# Side-chain recognition between a minibinder and Nosema frataxin

The target was mitochondrial frataxin from Nosema.

Target sequence: MPPLTKPNFSRMIDKAISLISDKFDPFHGDFSEDSGTLSINLKGIGEYLFNKQPSTLQLWGSSPLTGPCRFDLVEDKWIHSRKKIDLEKYINEEINKINSI

Starting minibinder sequence: SEEELIEKVKRIALKVLSGYSGVEVNVSLDDTDPYYIEVLMVLKFRKGDKRFVVLKSFKVPKDKELDPKEAEDFIKYEVELAQ

Computed backbone of the complex, before any changes:
């Protein structure tokens, strides 16, 4: 039997980057991408980092407020490895923390 | 405690990076594996006009304490490898 089609990691990363960019856009941060790492510098808050990890099919994140984390690709969703929430909920929780400062 | 482990790893990383500028160290833990605590690190530093970022992790068995020398050696290796 032929193997099942695997999820397109690159396409899922592009969706993650779009989601992250849209969520942070209202904060007018400095966005840059270098060597597979998205950097978002938020004045007065710090630097968010998101880095693709193709070998493990993961997205790594780093919050200046809550530290580093990882997201696993599960059924076409990015799921926080520890919290088990999806990427959108993680970003919303981070934004709530930013707005509470 | 988790806080003590995080602070210990941060202290070791700062020691390793003492010769660099622009140093930032962020550490968190992932304890979802039944046998290991995974220590996640983001290390930012500068040497000259170049900026480096290291995103790496290592595992500590839950039935053992962190070996500071092993952690230091791992961090040194990753910092050297990034350059």
């Amino acid at each position: 039997m032929p193997p099942l089609t695997k999820p397109n990691f690159s396409r899922m990363i592009d969706k993650a980057i779009s989601l992250i960019s849209d969520k942070f856009d209202p904060f007018h941060g400095d966005f840059s991408e270098d060597s597979g790492t998205l950097s978002i510098n938020l004045k007065g808050i710090g630097e968010y980092l998101f880095n693709k990890q193709p070998s493990t099919l993961q997205l790594w994140g780093s919050s200046p407020l809550t530290g580093p984390c990882r997201f696993d690709l599960v059924e076409d969703k990015w799921i926080h490895s520890r919290k088990k929430i999806d990427l959108e909920k993680y970003i919303n929780e981070e934004i709530n923390k930013i707005n509470s400062i | 405690s988790e806080e003590e482990l995080i602070e210990k790893v941060k202290r070791i990383a700062l020691k390793v990076l003492s010769g660099y500028s622009g140093v930032e160290v962020n550490v968190s833990l992932d304890d979802t594996d039944p046998y290991y605590i995974e220590v996640l690190m983001v290390l930012k530093f500068r040497k000259g006009d170049k900026r480096f970022v290291v995103l790496k992790s290592f595992k500590v068995p839950k039935d053992k304490e962190l070996d500071p020398k092993e952690a230091e050696d791992f961090i040194k290796y990753e910092v050297e490898l990034a350059q």

All structures and effects on binding described here were predicted by a model, not measured in a laboratory.

## 1. S28I

The edit S28I replaced a serine on the binder's first strand that lay against target P68 and hydrogen-bonded to its backbone. The variant ranked worse than the starting design, which remained the parent sequence. Isoleucine still touched P68 but could not form the hydrogen bond, a likely reason for the decline. Elsewhere, binder E2 and T32 lost their contacts with target R82, while binder D30 exchanged its hydrogen bond to target S81 for packing against R82.

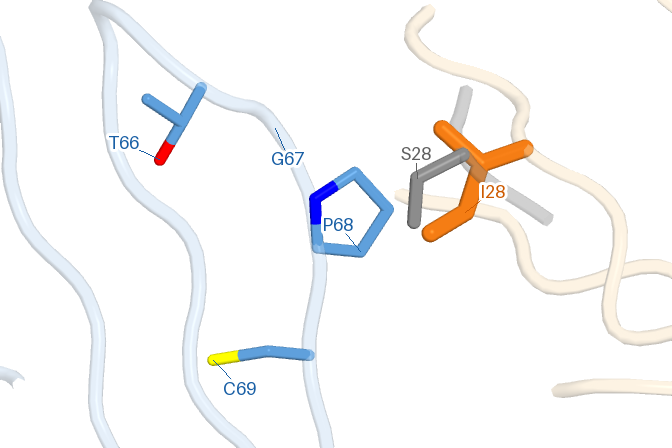
S28I beside target T66, G67, P68 and C69, with the old side chain in gray, the new one in orange and the target residues in blue. Dashes in these pictures mark polar contacts in a single prediction; the text counts only contacts that most of the models share.

## 2. K56S

Binder K56, on the third strand, only grazed target W60. Shortening it with K56S was predicted to impair binding, and the edit was dropped. The model could not place the variant on the target with confidence. So faint an original contact did not explain the result.

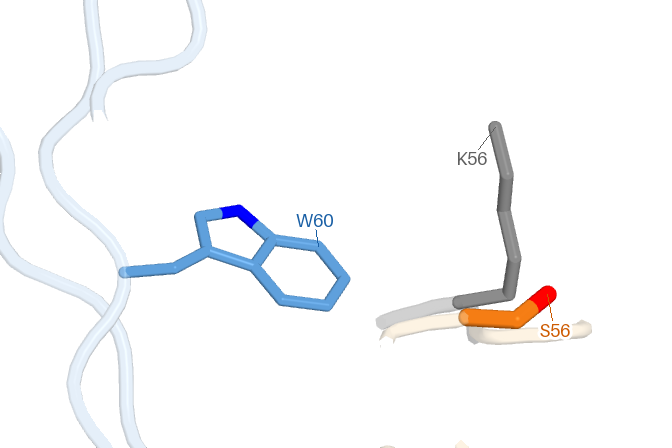
K56S shown with target W60.

## 3. E38Q/K44H

E38Q/K44H changed both ends of the binder's second strand, where E38 formed a salt bridge with target R70 and K44 paired with target E47. This variant ranked far worse and was discarded. No reliable arrangement of the complex emerged. Glutamine is neutral and histidine mostly so, which suggested a loss of charge pairing, although the comparison could not divide the cost between the edits.

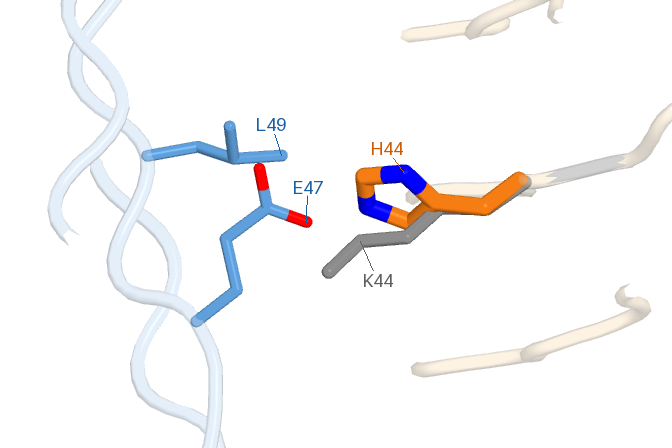
K44H near target E47 and L49, with the variant superimposed on the pose of the parent sequence.

## 4. E38Q

E38Q was then made alone, replacing the binder glutamate opposite target R70 with an amide of similar size. By the model, the variant was less likely to bind, so E38 stayed. Its position on the target was uncertain, but the similar shapes implied that the negative charge mattered. The milder decline relative to E38Q/K44H suggested that K44H had added a cost in that pair.

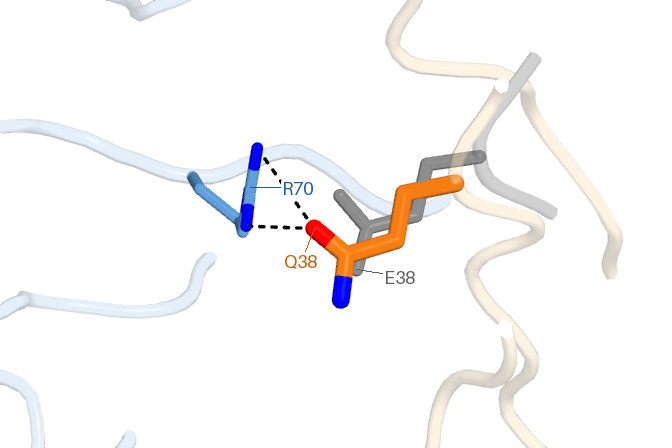
E38Q shown with target R70.

## 5. K44R/L55D

K44R/L55D altered the binder lysine paired with target E47 and a third-strand leucine resting on target W60. The combination was predicted to impair binding severely, and neither edit was kept. The new contacts could not be trusted. Arginine preserves the positive charge, whereas aspartate puts an acid where a nonpolar group met an aromatic ring, so L55D was the more plausible cause, though it was not tested alone.

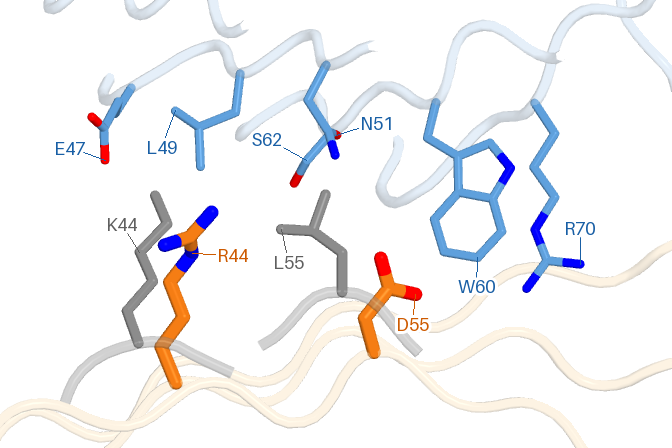
K44R/L55D among target E47, L49, N51, W60, S62 and R70.

## 6. L40K

L40K introduced a charge in the middle of the binder's second strand, where leucine nestled among target W60, P68, C69 and R70. The variant ranked far worse, and leucine was retained. The model found no convincing way to seat this binder. A lysine here would probably have had to shed water in a largely nonpolar site, close to the like charge of R70.

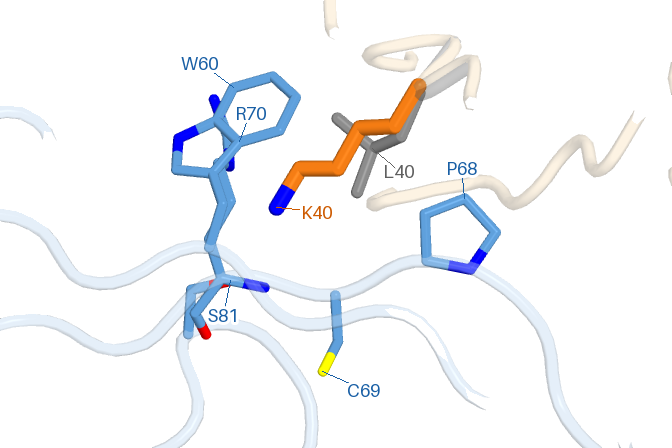
L40K overlaid on the pose of the parent sequence, with target W60, P68, C69, R70 and S81.

## 7. K56A

K56A trimmed the binder lysine at the fringe of target W60 to a methyl side chain. Binding became far less likely, by the model, and the parent sequence stood. No dependable complex was obtained. As with serine, the contacts offered no explanation; the lysine may have supported the binder's own fold or charge balance.

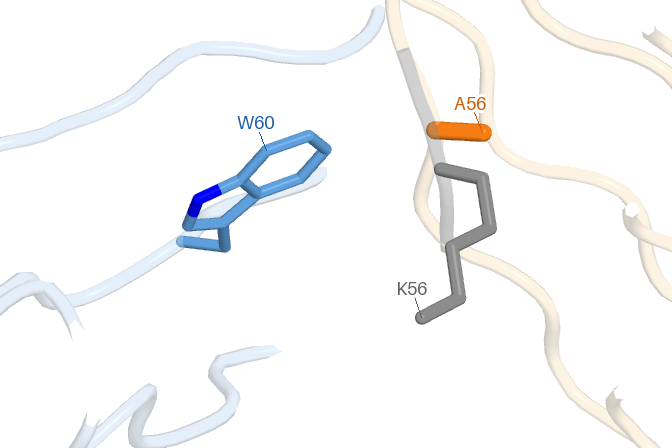
K56A shown with target W60.

## 8. L29V/E38H

L29V/E38H combined edits on the binder's first and second strands. The backbone of L29 had hydrogen-bonded to target R82, and E38 had paired with target R70. The variant ranked far worse and was set aside. Its binding geometry was unresolved. Losing the acid was a likely contributor, given E38Q, while valine might have disturbed the strand's packing, but the effects could not be separated.

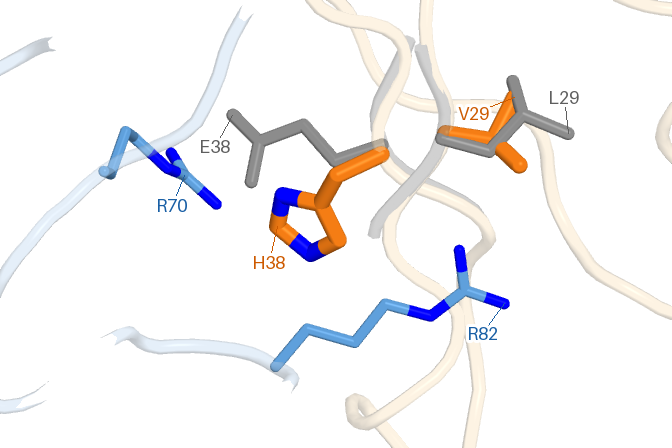
L29V/E38H superimposed on the pose of the parent sequence, with target R70 and R82.

## 9. L55P

L55P put proline in place of the binder's third-strand leucine against target W60. Predicted binding was essentially unchanged, and the edit was not adopted. Proline also lay against W60, although binder D30 lost its hydrogen bond to target S81. Proline often disrupts strands, but here its nonpolar ring apparently substituted adequately for leucine.

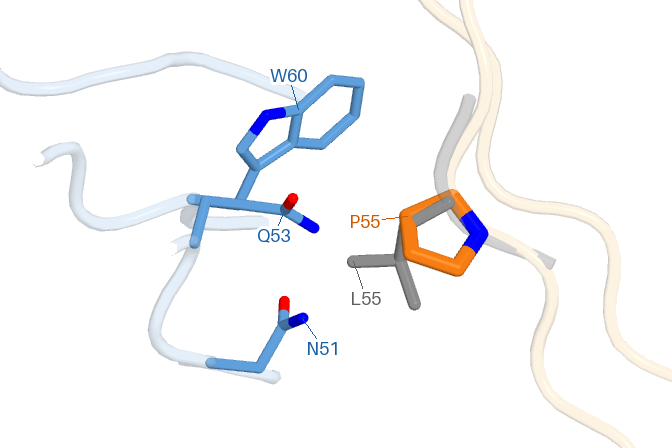
L55P beside target N51, Q53 and W60.

## 10. V27W

V27W greatly enlarged a residue on the binder's first strand that made only marginal contact with target P68. The variant ranked about level with the parent sequence, which was retained. Tryptophan merely brushed target G67 and P68, and the salt bridge from binder E2 to target R82 disappeared. The extra bulk seemed to find no surface to cover.

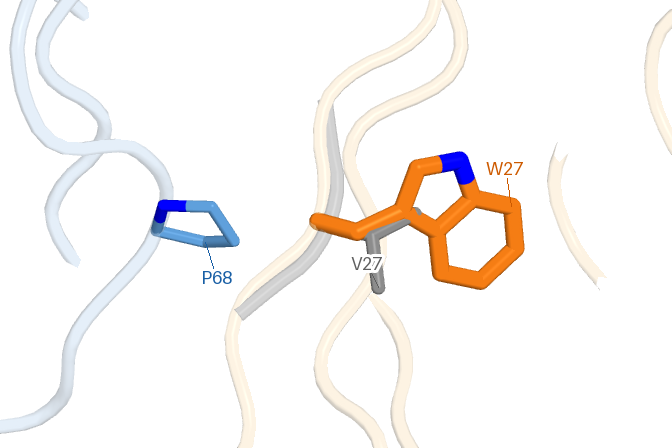
V27W shown with target P68.

## 11. V53I

V53I added one carbon to a valine on the binder's third strand that scarcely reached target L49. The edit was predicted to improve binding, and the variant became the parent sequence. Isoleucine now packed against L49. It probably closed a small gap between nonpolar surfaces while preserving the beta-branched shape that suits a strand.

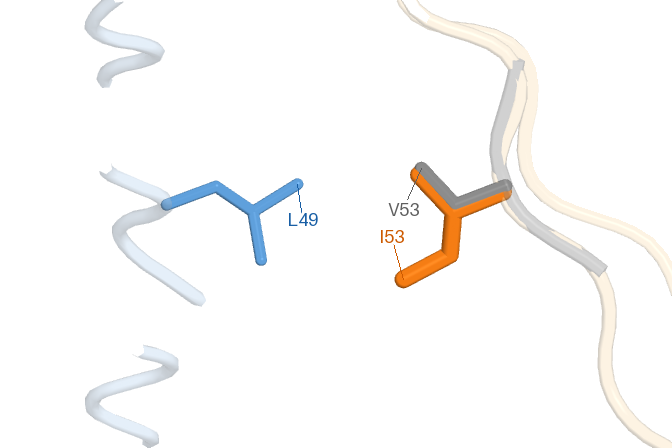
V53I shown with target L49.

## 12. K56V

With I53 in place, K56V replaced the binder lysine at the edge of target W60 with a small, branched residue. The variant ranked far worse and was not kept. The model gave it no trustworthy placement. Because valine favors strands, poor strand formation seemed an unlikely common explanation for the results at this position.

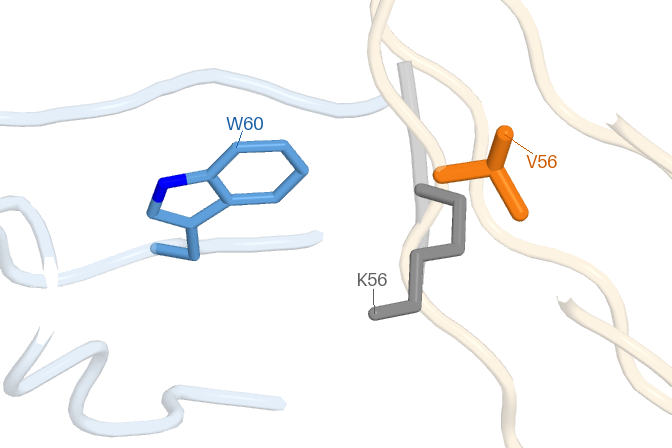
K56V shown with target W60.

## 13. L55K/S57E

L55K/S57E placed opposite charges on the binder's third strand. In the parent sequence, L55 now touched target N51 as well as W60, and binder S57 also rested on W60. By the model, the variant was far less likely to bind, and it was discarded. Its contacts remained uncertain. Covering the tryptophan with strongly hydrated side chains was probably costly, although neither edit could be blamed individually.

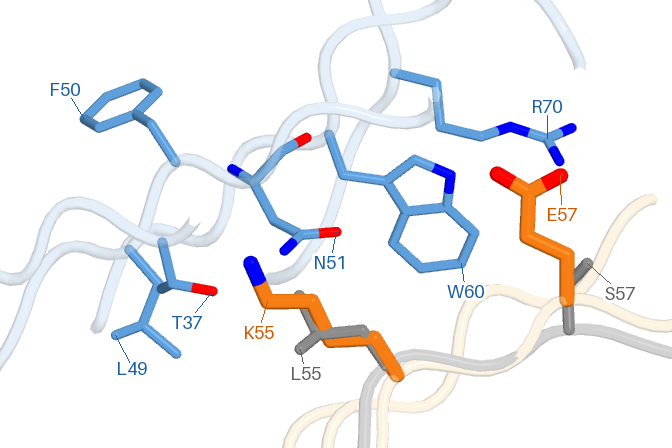
L55K/S57E laid over the pose of the parent sequence, with target T37, L49, F50, N51, W60 and R70.

## 14. K56I

K56I substituted a larger hydrophobic residue for the binder lysine that skimmed target W60. It was predicted to impair binding greatly, so K56 remained. Again the complex was poorly defined. Serine, alanine, valine and isoleucine had all fallen short, suggesting a need for lysine's charge or length that the interface contacts did not reveal.

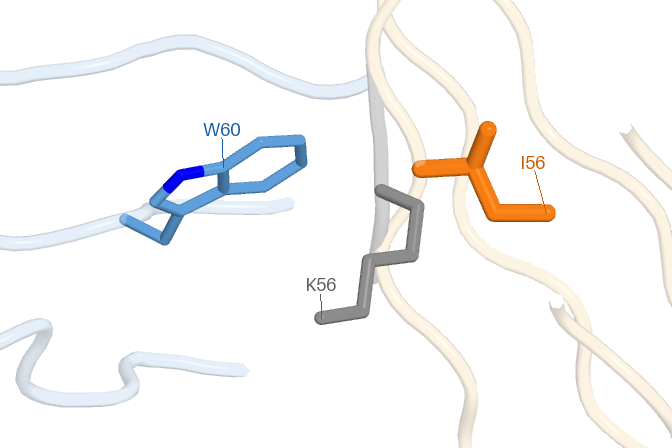
K56I shown with target W60.

## 15. E38K/L55S

E38K/L55S reversed the binder charge facing target R70 and shrank the leucine lying against target N51 and W60. The pair ranked far worse, leaving the parent sequence unchanged. The model settled on no credible binding mode. Repulsion from R70 and reduced nonpolar cover over W60 were both plausible causes, with unknown shares.

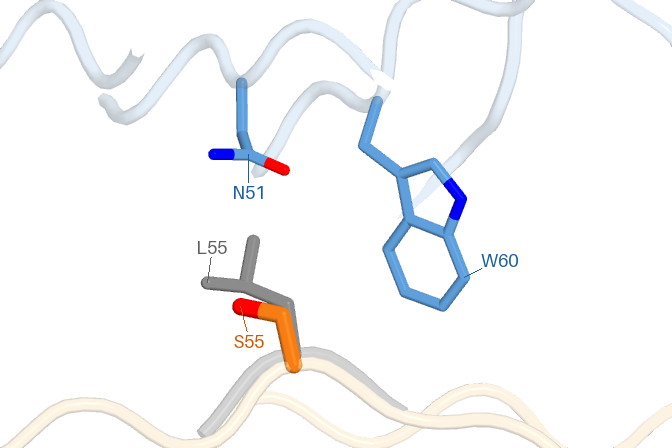
L55S near target N51 and W60, with the variant aligned to the pose of the parent sequence.

## 16. N26Q/K44V

N26Q/K44V lengthened a first-strand binder asparagine that lightly touched target S62 and P68. It also replaced the second-strand lysine that paired with target E47 and lay against L49. The variant ranked better, and both edits entered the parent sequence.

Binder Q26 now packed against P68, and binder V42 gained contact with S62. V44 had no salt bridge and only glancing contact with L49. Closer packing around P68, or valine's preference for strands, may have outweighed the lost charge pair. Neither edit was isolated, but the K44 salt bridge was evidently dispensable in this combination.

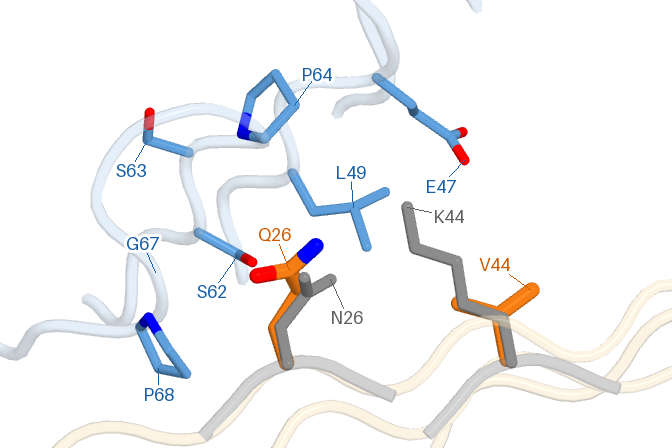
N26Q/K44V with target E47, L49, S62, S63, P64, G67 and P68.

## 17. S28A

S28A removed the hydroxyl from the binder serine that touched target P68 and hydrogen-bonded to its backbone. The model rated binding far less likely, and serine was kept. Alanine maintained contact with P68 without the hydrogen bond, and binder Q26 no longer packed there. Since both a smaller and a larger nonpolar replacement had ranked worse, the hydroxyl appeared to be the important feature, perhaps holding the strand in position.

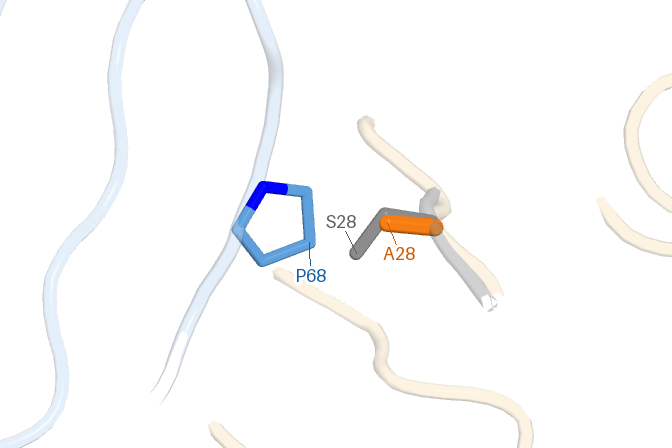
S28A shown with target P68.

## 18. L55F

L55F introduced an aromatic ring where the binder's third-strand leucine met target N51 and W60. This edit was predicted to improve binding and was carried into the parent sequence. Phenylalanine preserved those contacts and also reached target T37 and L49. Its broad, uncharged face probably covered this part of the target's sheet more fully than leucine or proline had.

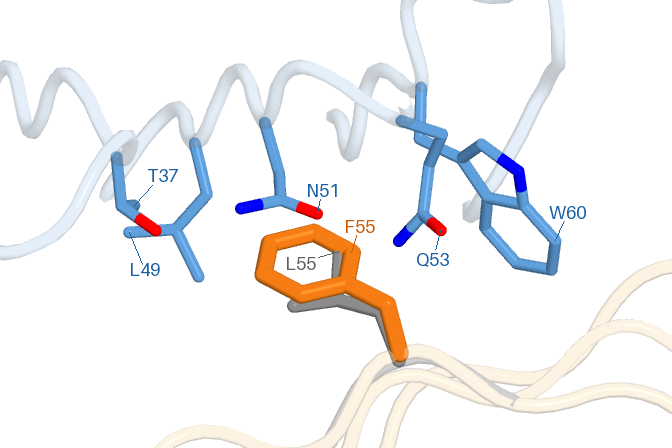
L55F among target T37, L49, N51, Q53 and W60.

## 19. E2A

E2A removed the acid on the binder's first helix that formed a salt bridge with target R82. The ranking was about the same, and the edit was not taken up. Alanine made no persistent contact with the target. The bridge may have added little because it was exposed to water, or because binder D31 could also pair with R82.

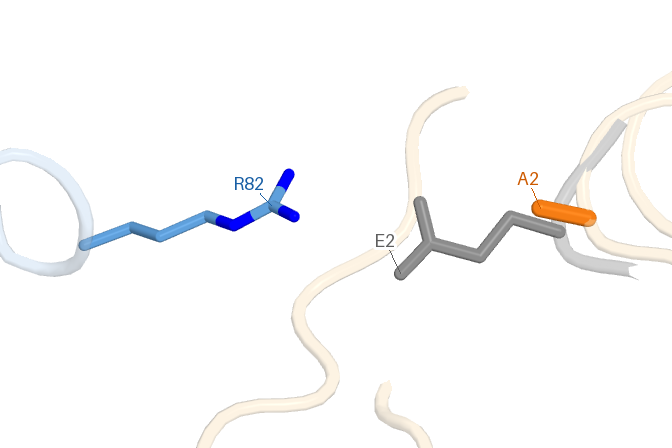
E2A shown with target R82.

## The final design and what the target favored

The best design was variant 18, which carried N26Q/K44V/V53I/L55F. It ranked far better than the starting design, and its interface was predicted with confidence.

Final sequence: SEEELIEKVKRIALKVLSGYSGVEVQVSLDDTDPYYIEVLMVLVFRKGDKRFIVFKSFKVPKDKELDPKEAEDFIKYEVELAQ

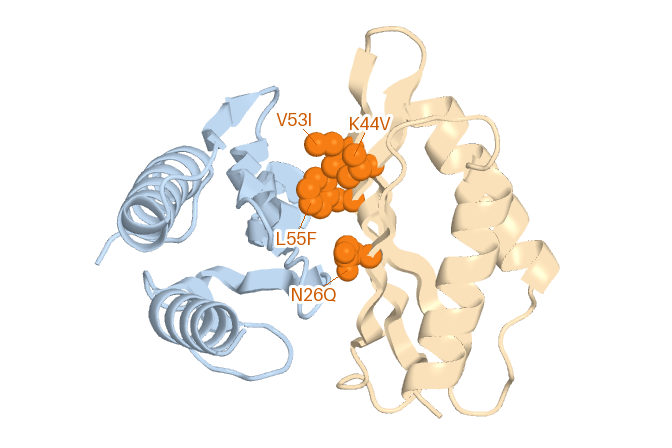
The final complex, with the target in pale blue, the binder in pale orange and the side chains changed by N26Q/K44V/V53I/L55F as orange spheres.

The predictions favored a nonpolar binder surface over target L49, W60 and P68. Binder L40 and V42 supplied the middle of it, and isoleucine at 53 and phenylalanine at 55 each improved predicted binding as they extended it. The small binder S57 bordered W60. Glutamine at binder position 26 and valine at 44 were favored as a pair, whereas added bulk at 27 brought no gain.

Around this surface, the model preferred a serine hydroxyl at binder position 28 for the backbone of target P68, and an acid at binder position 38 for target R70. Binder D30, D31 and R51 formed salt bridges with target R70, R82 and E47, respectively, but were never edited. Not every charge pair was needed: that of binder E2 could be lost at little predicted cost.

The predictions argued against charges at binder position 40 and, on the evidence of paired edits only, against charged or small polar residues at 55. They also disfavored removing the binder's S28 hydroxyl or E38 charge, or replacing its K56, which mattered to the model despite hardly meeting the target.